# Antibody Fv against an HMA domain-containing protein: swaps at the interface

This site poses a mixed chemical problem. A helix offers greasy side chains, but acidic and basic ones stand among them. Beside it, a loop offers a polar side chain and exposed backbone, and a small hydrophobic patch lies further along. A binder has to fill the greasy parts without stranding charge or leaving polar groups unsatisfied.

The target is an HMA domain-containing protein from a Deltaproteobacteria bacterium. The binder is an antibody Fv, with heavy chain HC and light chain LC, each numbered sequentially from its first residue. Structures and binding effects alike are presumably reasonable guesses from a prediction model; nothing here is measured.

Target sequence: MPRYLHGSRRNMRPIAIVPRPGHDIGIELHDAATCLRNAGIDAHNAASGRAFALIWVDDENVLNAVETLRIAGFQATALTETDVPH

Starting design: VH: QVQLVQSGAEVRKPGASVTVSCKTSGYTFTSPGIVWVRQAPGQGLEWMGVILPKDGNTYFAQKFKGRVTLTRDTSTSTVFMELSSLRSDDTAIYYCARRNPSDLDKQLGFSLDFWGQGTLVTVSS VL: DIVMTQSPLSLPVTPGEAASISCRSSQSLNVFNVDPGPDWYLQKPGQSPQLLIYLNSNRFTGVPHRFSGSGSGTEFTLKISRVEAEDVGVYYCMQTFSGITFGQGTKVEIK

Predicted starting complex, target first:
Amino acid sequence: MPRYLHGSRRNMRPIAIVPRPGHDIGIELHDAATCLRNAGIDAHNAASGRAFALIWVDDENVLNAVETLRIAGFQATALTETDVPH
Amino acid sequence: QVQLVQSGAEVRKPGASVTVSCKTSGYTFTSPGIVWVRQAPGQGLEWMGVILPKDGNTYFAQKFKGRVTLTRDTSTSTVFMELSSLRSDDTAIYYCARRNPSDLDKQLGFSLDFWGQGTLVTVSS
Amino acid sequence: DIVMTQSPLSLPVTPGEAASISCRSSQSLNVFNVDPGPDWYLQKPGQSPQLLIYLNSNRFTGVPHRFSGSGSGTEFTLKISRVEAEDVGVYYCMQTFSGITFGQGTKVEIK
């Protein structure tokens, strides 16, 4: 079994989405994922907490994904894995 | 040298449409978005919409949805803004601007780093 | 929608005097300590706007050192340490965290 992939990583970044005022976090996550899908940007994973949602995209798509979400009106930013709030 | 050159001034009557062009040069057209901003006489800046030239996707400020159409011609590196159903309060200078990403140490921004010269559109009866 | 509120709206200054322009956002721009920060633009009389400061505090290419930006959360400030005649015009803050929103503008003029 592979325990460690030397020099190789899943090149994905989490994008944090703060719910817009009056929006439920689950609906916000769904709508943001739909926005990315309609723009042809693959989302590989998602998670939601009480205060925010996370969507993982390929690293090469981070700029396009953040731009697309922000222009569509979502409150979005890119994080690193170490910056993901617990 | 990045340049955005806009088409000339227009005069229209209420109810008509107008198209303003924005020809870009000095960079690869398909990467940065093109934002449209207007400024009524004596007033501030107001965002209208953006086109992402790579795929042609468009997004609009709520105020302008349904009246603004943004298109691009990749062969001439030109974007077009059409505003329909003109009213006298649409009299303004219309700007195109390049929306370019910046990435500084975990911070990601999308700045309007180069602007067209502006196009005056006058709507009068 | 994020509203950007500038003050003052009019700022007459004497040449060589410092100037300070504030911009307040209706929502925090500091998300997870990754602050997207506002931009600042100057529109000189009869000209198109030009970028001065991006990501809150970074001077755009060719912008004189007398311009500085600062702030976090909902409160941001543009400072001009010594105003020169070429600095007259209208200053705008702008956010791109959610859509695009400009402040109302601050007109700086020589008195």

In the starting model, HC Val50, Tyr59 and Arg99 meet target Ile71 on the helix, and Arg99 also forms a salt bridge with target Glu67. HC Leu108 and Phe110 cover target Leu63 and Val66. LC Phe32 fills the patch around target Ala16, Val18, Phe52 and Leu79, while LC residues 97 to 100 follow the stretch from target Arg70 to Ala76. Each candidate modifies the running best, and its swaps carry forward only if it is predicted to do better.

1. The first candidate makes one swap in CDR-L3, LC F97Y. Predicted affinity rises, and Tyr97 joins the running best. Phe97 packs against target Gln75 and Ala76; Tyr97 keeps only the Gln75 contact. The ring stays and a hydroxyl is added, which may suit this polar neighbour better, though no new hydrogen bond appears and the contacts alone don't explain the gain.

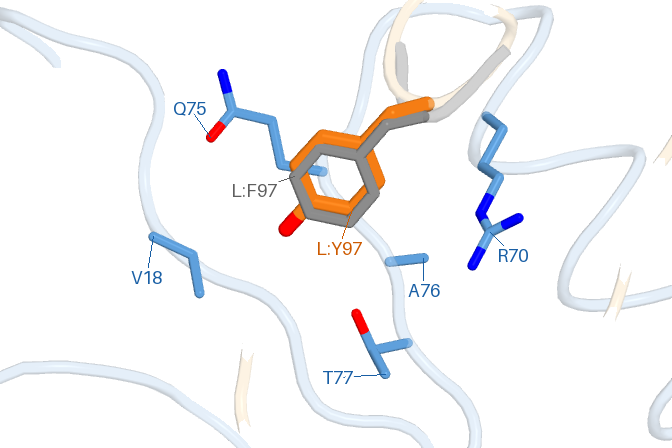
Close-up of LC F97Y, old side chain gray and new one orange, with target Val18, Arg70, Gln75, Ala76 and Thr77 in blue. Only one of the repeated predictions is pictured each time, with dashes for its possible hydrogen bonds; the text follows the consensus of the predictions, so the two can differ.

2. Three heavy-chain swaps come together: L52F in CDR-H2, and R99L and D103E in CDR-H3. The candidate outperforms its parent in silico, so all three carry forward. Leu52 only grazes target Glu67 and Thr68, whereas Phe52 packs on Glu67 and Ile71. Leu99 gives up Arg99's salt bridge with Glu67 but still packs on Glu67 and Ile71. Residue 103 has no steady contact either way. More nonpolar cover over Ile71 may outweigh the lost salt bridge, but the swaps can't be credited separately.

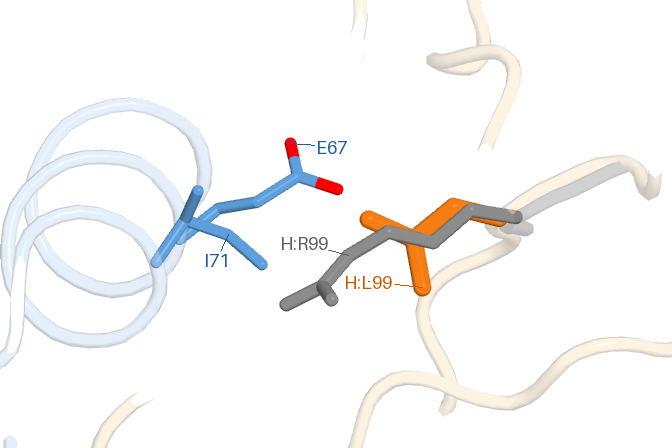
Close-up of HC R99L beside target Glu67 and Ile71.

3. HC D55F is joined by LC Y97F and G99L. This candidate underperforms the running best in silico, which stays as it is. Phe55 gains packing on target Ala39 and Gly40, Phe97 touches Arg70 as well as Gln75, and Leu99 adds contact with Gly73 while keeping its backbone bond to Arg70. Added contact does not bring a predicted gain; bulk at position 99 may strain a close backbone pairing, but the trial doesn't isolate it.

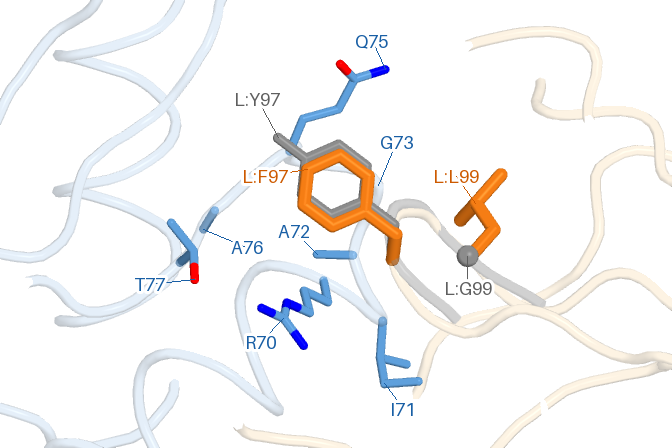
Close-up of LC Y97F and G99L, with target Arg70, Ile71, Ala72, Gly73, Gln75, Ala76 and Thr77.

4. HC L108I reshapes one greasy side chain in CDR-H3. Predicted affinity stays about level, and Leu108 is kept. Ile108 still packs on target Leu63 and Val66, and its backbone still hydrogen-bonds to Arg70. The two side chains are equally nonpolar and similar in size, which probably explains the small effect.

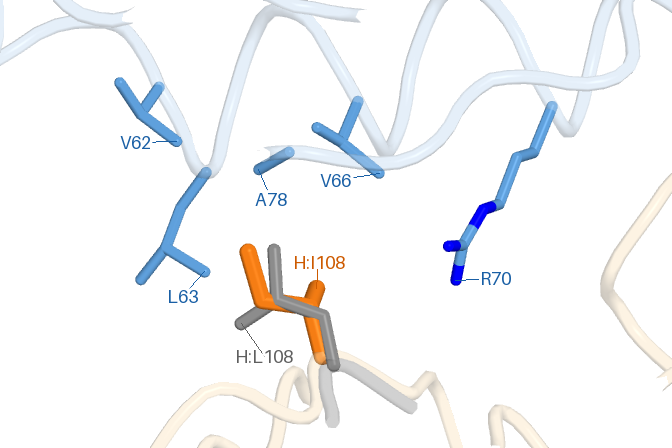
Close-up of HC L108I, with target Val62, Leu63, Val66, Arg70 and Ala78.

5. The next candidate changes only the light chain: F32Y in CDR-L1, with Y97H and G99R in CDR-L3. Predicted affinity falls, and the swaps are dropped. Tyr32 hydrogen-bonds to the backbone of target Asp83 but loses contact with Ala16, Val18 and Thr77. His97 still packs on Gln75. Arg99 gains a hydrogen bond to the backbone of Ala72, yet lies near Arg20, a like charge that may offset it. The blame can't be divided among the three.

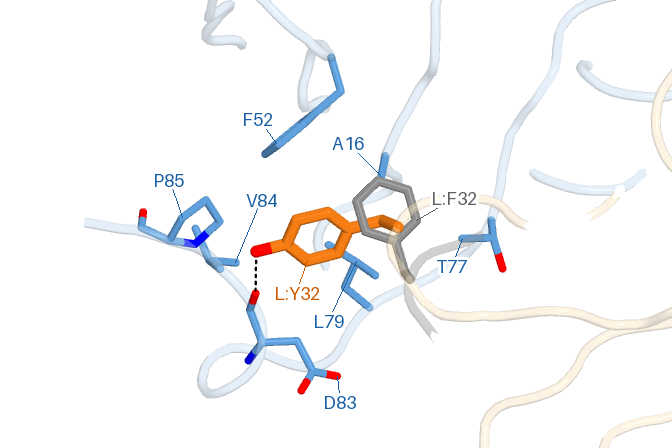
Close-up of LC F32Y, with target Ala16, Phe52, Thr77, Leu79, Asp83, Val84 and Pro85.

6. LC F32W, S98Y and G99Q are tried together. The set is predicted to diminish binding greatly, and the running best is unchanged. Trp32 keeps all of Phe32's contacts and adds target Pro85. Gln99 keeps the backbone bond to Arg70 and gains a hydrogen bond to the backbone of Ile71. Tyr98, however, packs on Gln75 and no longer makes Ser98's hydrogen bond to the backbone of Gly73. That loss may contribute, as may the extra bulk.

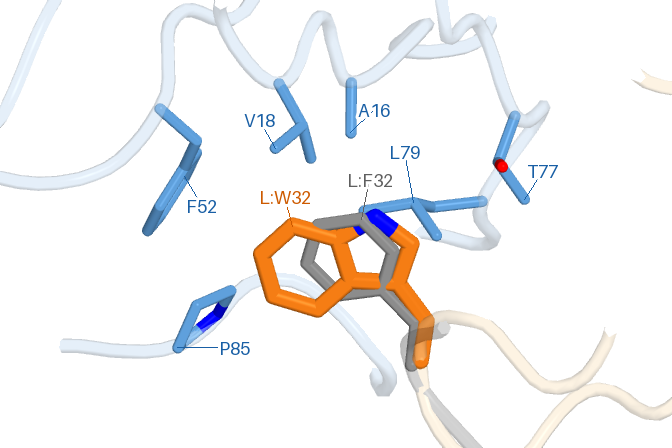
Close-up of LC F32W, with target Ala16, Val18, Phe52, Thr77, Leu79 and Pro85.

7. LC T96W puts a large aromatic ring in CDR-L3. On its own it underperforms in silico, so Thr96 stays. Thr96 merely grazes target Arg70, while Trp96 packs firmly against it. The new contact evidently doesn't pay for itself in the prediction; the ring's size may disturb the neighbouring loop, though the contacts don't show this.

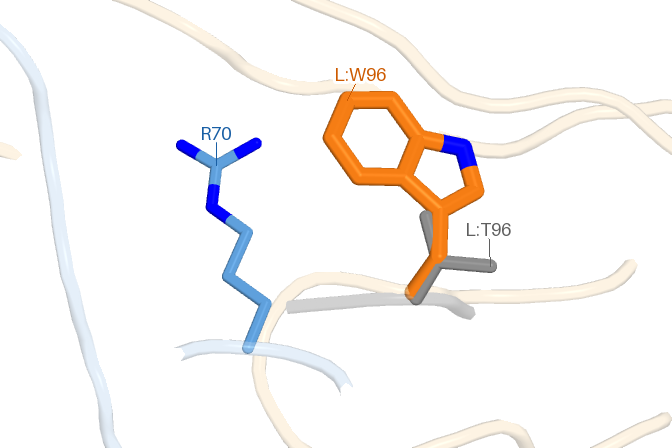
Close-up of LC T96W beside target Arg70.

8. HC D55R reverses a charge in CDR-H2. Predicted affinity is essentially unchanged, and Asp55 remains. Asp55 lightly touches target Ala39; Arg55 packs on Ala39 and Gly40, and its side chain hydrogen-bonds to the backbone of Ala39. These contacts look favourable but probably lie at the rim, where solvent already satisfies a charged side chain.

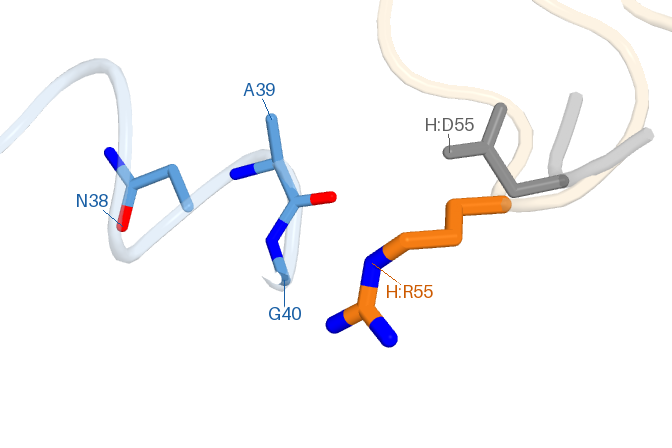
Close-up of HC D55R, with target Asn38, Ala39 and Gly40.

9. HC Y59R and L108R are combined with LC S98N. Predicted affinity drops sharply, and none of the swaps is kept. In the running best, Tyr59 packs on target Thr68, Ile71 and Ala72, Leu108 on Leu63 and Val66, and Ser98 hydrogen-bonds to the backbone of Gly73. The model finds no dependable placement for the variant, so its contacts can't be read. Charge placed against greasy residues is a likely cost, but the three effects are not separated.

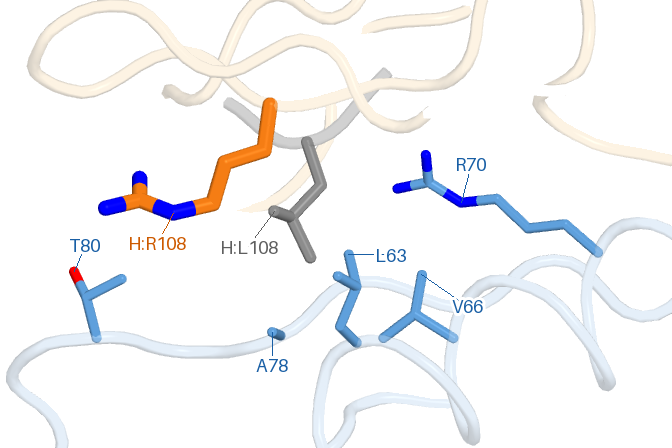
HC L108R laid onto the earlier design's pose, with target Leu63, Val66, Arg70, Ala78 and Thr80.

10. HC F110V arrives with LC F32N and Y97R. The candidate falls far behind the running best in silico, and all three are dropped. Here too the predicted placement is unreliable. What is replaced is clear: Phe110 packs on target Leu63, Val66, Glu67 and Arg70, Phe32 fills the hydrophobic patch, and Tyr97 packs on Gln75. Losing three aromatic rings at once plausibly weakens the interface, with no single swap to blame.

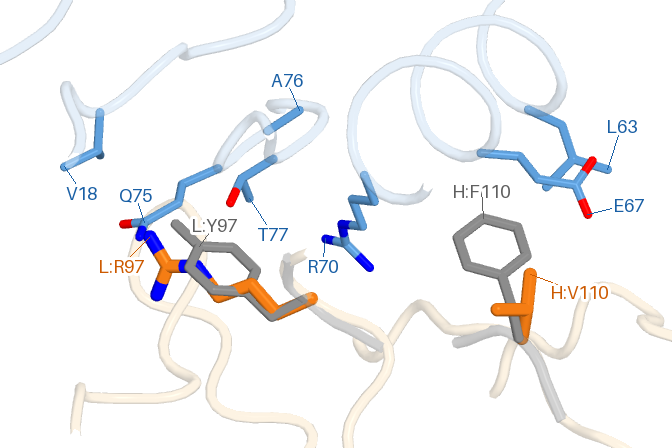
LC Y97R and HC F110V laid onto the earlier design's pose, with target Val18, Leu63, Glu67, Arg70, Gln75, Ala76 and Thr77.

11. HC K106M, LC V31Y and LC S98K form the next set. It is predicted to diminish binding strongly, and the running best stands. Met106 gains packing on target Arg13 and Thr80 and a backbone hydrogen bond to Arg13; Tyr31 still only brushes the target. New salt bridges also form elsewhere. Lys98, though, loses Ser98's hydrogen bond to the backbone of Gly73 and sits near Arg20, so repulsion between like charges is one possible cost.

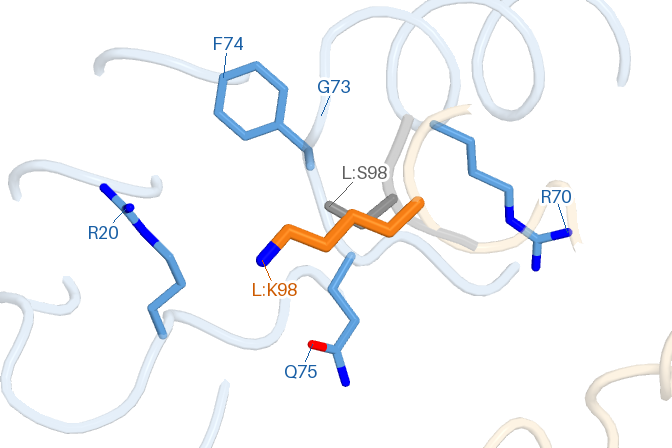
Close-up of LC S98K, with target Arg20, Arg70, Gly73, Phe74 and Gln75.

12. HC F52W and L99A are paired with LC P36R. Predicted affinity falls far, and Phe52, Leu99 and Pro36 stay. Trp52 packs on target Thr68 and Ile71 but not Glu67, Ala99 is reduced to a light touch on Glu67, and Arg36 packs beside the like-charged Arg70. HC Phe110 also shifts, losing Leu63, Val66 and Arg70. The small Ala99 may leave a gap, but the swaps act together.

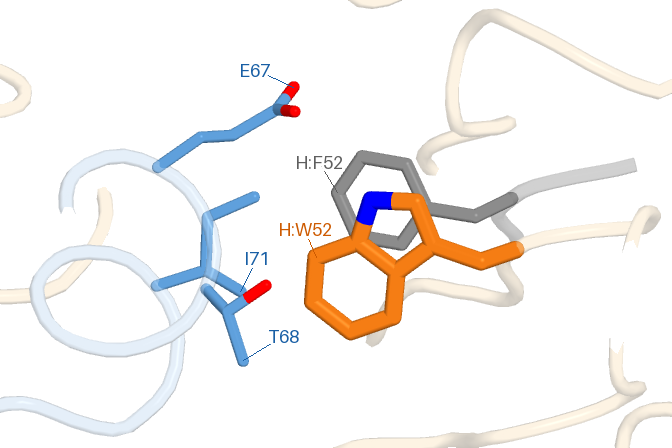
Close-up of HC F52W, with target Glu67, Thr68 and Ile71.

13. HC K106D reverses a charge in CDR-H3. Predicted affinity barely moves, and Lys106 is retained. Lys106 grazes target Thr80 in the running best; Asp106 grazes Arg13 and Thr80. With so little contact before or after, a small effect is unsurprising.

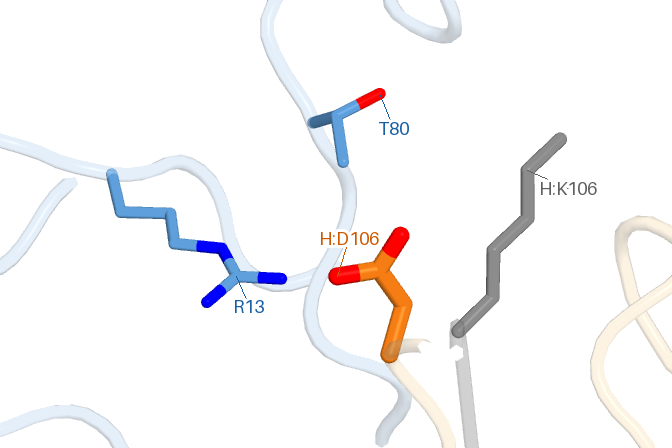
Close-up of HC K106D, with target Arg13 and Thr80.

14. LC Y97V tests position 97 alone. It underperforms by a wide margin in silico, and Tyr97 stays. Tyr97 packs on target Gln75, while Val97 only skims Arg70, Phe74, Gln75 and Ala76. The likeliest reason is the loss of the aromatic ring, which a short aliphatic side chain can't replace.

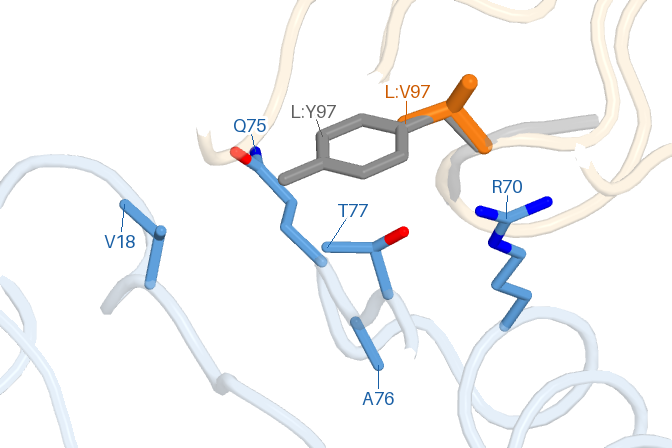
Close-up of LC Y97V, with target Val18, Arg70, Gln75, Ala76 and Thr77.

15. HC P101E is combined with LC P36R and S98R. Predicted affinity falls, and the running best holds. Glu101 still packs on target Leu63 but lies near the like-charged Glu67; Arg36 has no steady contact. Arg98 hydrogen-bonds to the backbone of Val18 and Gly73 and to Gln75, yet crowds Arg20. Extra hydrogen bonds may not cover the cost of placing like charges together, though the trial can't single out a swap.

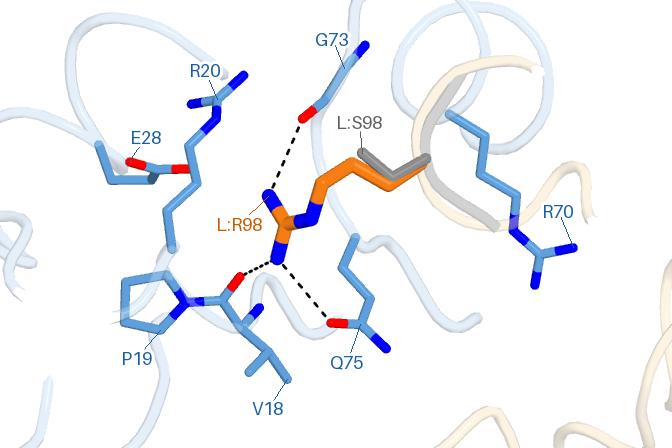
Close-up of LC S98R, with target Val18, Pro19, Arg20, Glu28, Arg70, Gly73 and Gln75.

16. HC G33A adds one methyl group in CDR-H1. The prediction shows no clear change, and Gly33 is kept. Gly33 has no steady target contact, and Ala33 only brushes Glu67, so the swap adds little for the target to respond to.

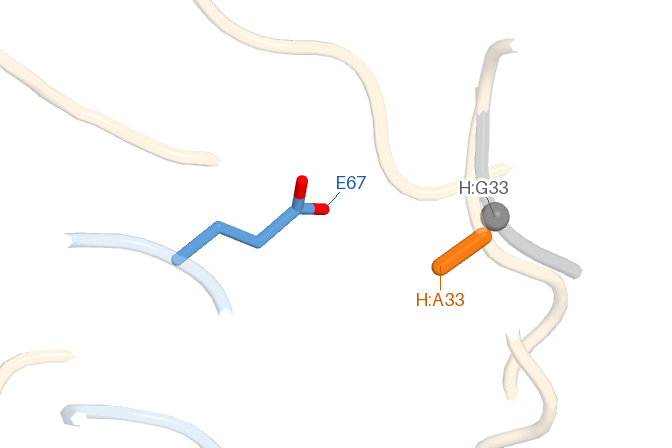
Close-up of HC G33A beside target Glu67.

17. HC D55G joins LC F32Y and I100T. The candidate is predicted to bind far more weakly, and its swaps are rejected. Gly55 gives up a light touch on target Ala39. Tyr32 gains a hydrogen bond to the backbone of Asp83 but loses Val18 and Thr77. Thr100 no longer packs on Ile71, as Ile100 does. Replacing a greasy side chain with a smaller, polar one there is a plausible cost, but not an isolated one.

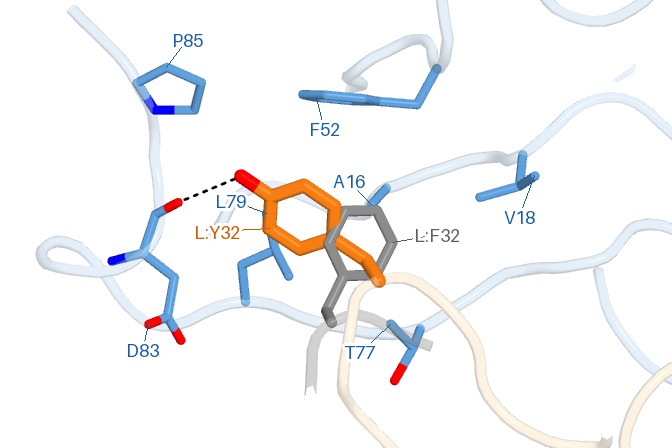
Close-up of LC F32Y, with target Ala16, Val18, Phe52, Thr77, Leu79, Asp83 and Pro85.

The overall best is therefore the candidate from paragraph 2, carrying LC F97Y with HC L52F, R99L and D103E. Its predicted affinity is far above that of the starting design.

Final design: VH: QVQLVQSGAEVRKPGASVTVSCKTSGYTFTSPGIVWVRQAPGQGLEWMGVIFPKDGNTYFAQKFKGRVTLTRDTSTSTVFMELSSLRSDDTAIYYCARLNPSELDKQLGFSLDFWGQGTLVTVSS VL: DIVMTQSPLSLPVTPGEAASISCRSSQSLNVFNVDPGPDWYLQKPGQSPQLLIYLNSNRFTGVPHRFSGSGSGTEFTLKISRVEAEDVGVYYCMQTYSGITFGQGTKVEIK

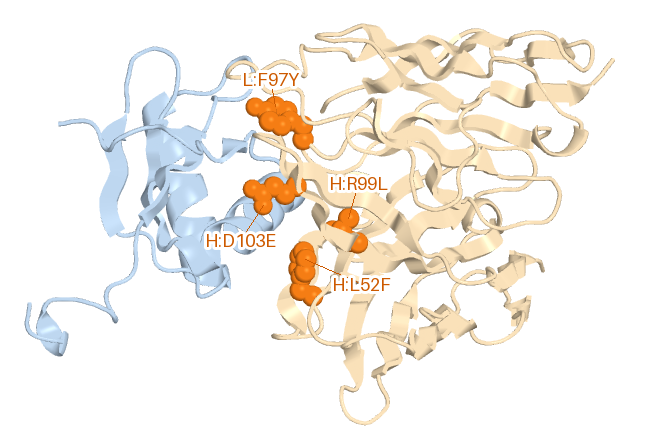
The whole final complex, with the target pale blue, the binder pale orange and the side chains that differ from the start as orange spheres.

**What this target wants from a binder**

The predictions favor a greasy heavy-chain surface over the target helix. HC Val50, Phe52, Tyr59 and Leu99 gather around target Ile71, while HC Leu108 and Phe110 cover Leu63 and Val66. Position 108 accepts Leu or Ile about equally. Arg there, Ala at 99 and Val at 110 appear only in losing combinations, so the case against each is suggestive.

On the light chain, position 97 has the clearest evidence: Tyr is favored over Phe, and Val alone is much worse. Phe32 suits the hydrophobic patch; Tyr, Trp and Asn there all occur in losing sets. Ile100 is best kept nonpolar, with the same doubt. Small residues look right at 98 and 99, where Ser98 bonds to the backbone of target Gly73 and Gly99 pairs with the backbone of Arg70. Every larger replacement tried there loses, though always in company. Trp at 96 is disfavored on its own evidence.

The predictions advise against adding positive charge near target Arg20 or Arg70, and against counting contacts as gains in themselves. HC positions 33, 55 and 106 tolerate some single swaps with little predicted effect, so they offer freedom more than affinity.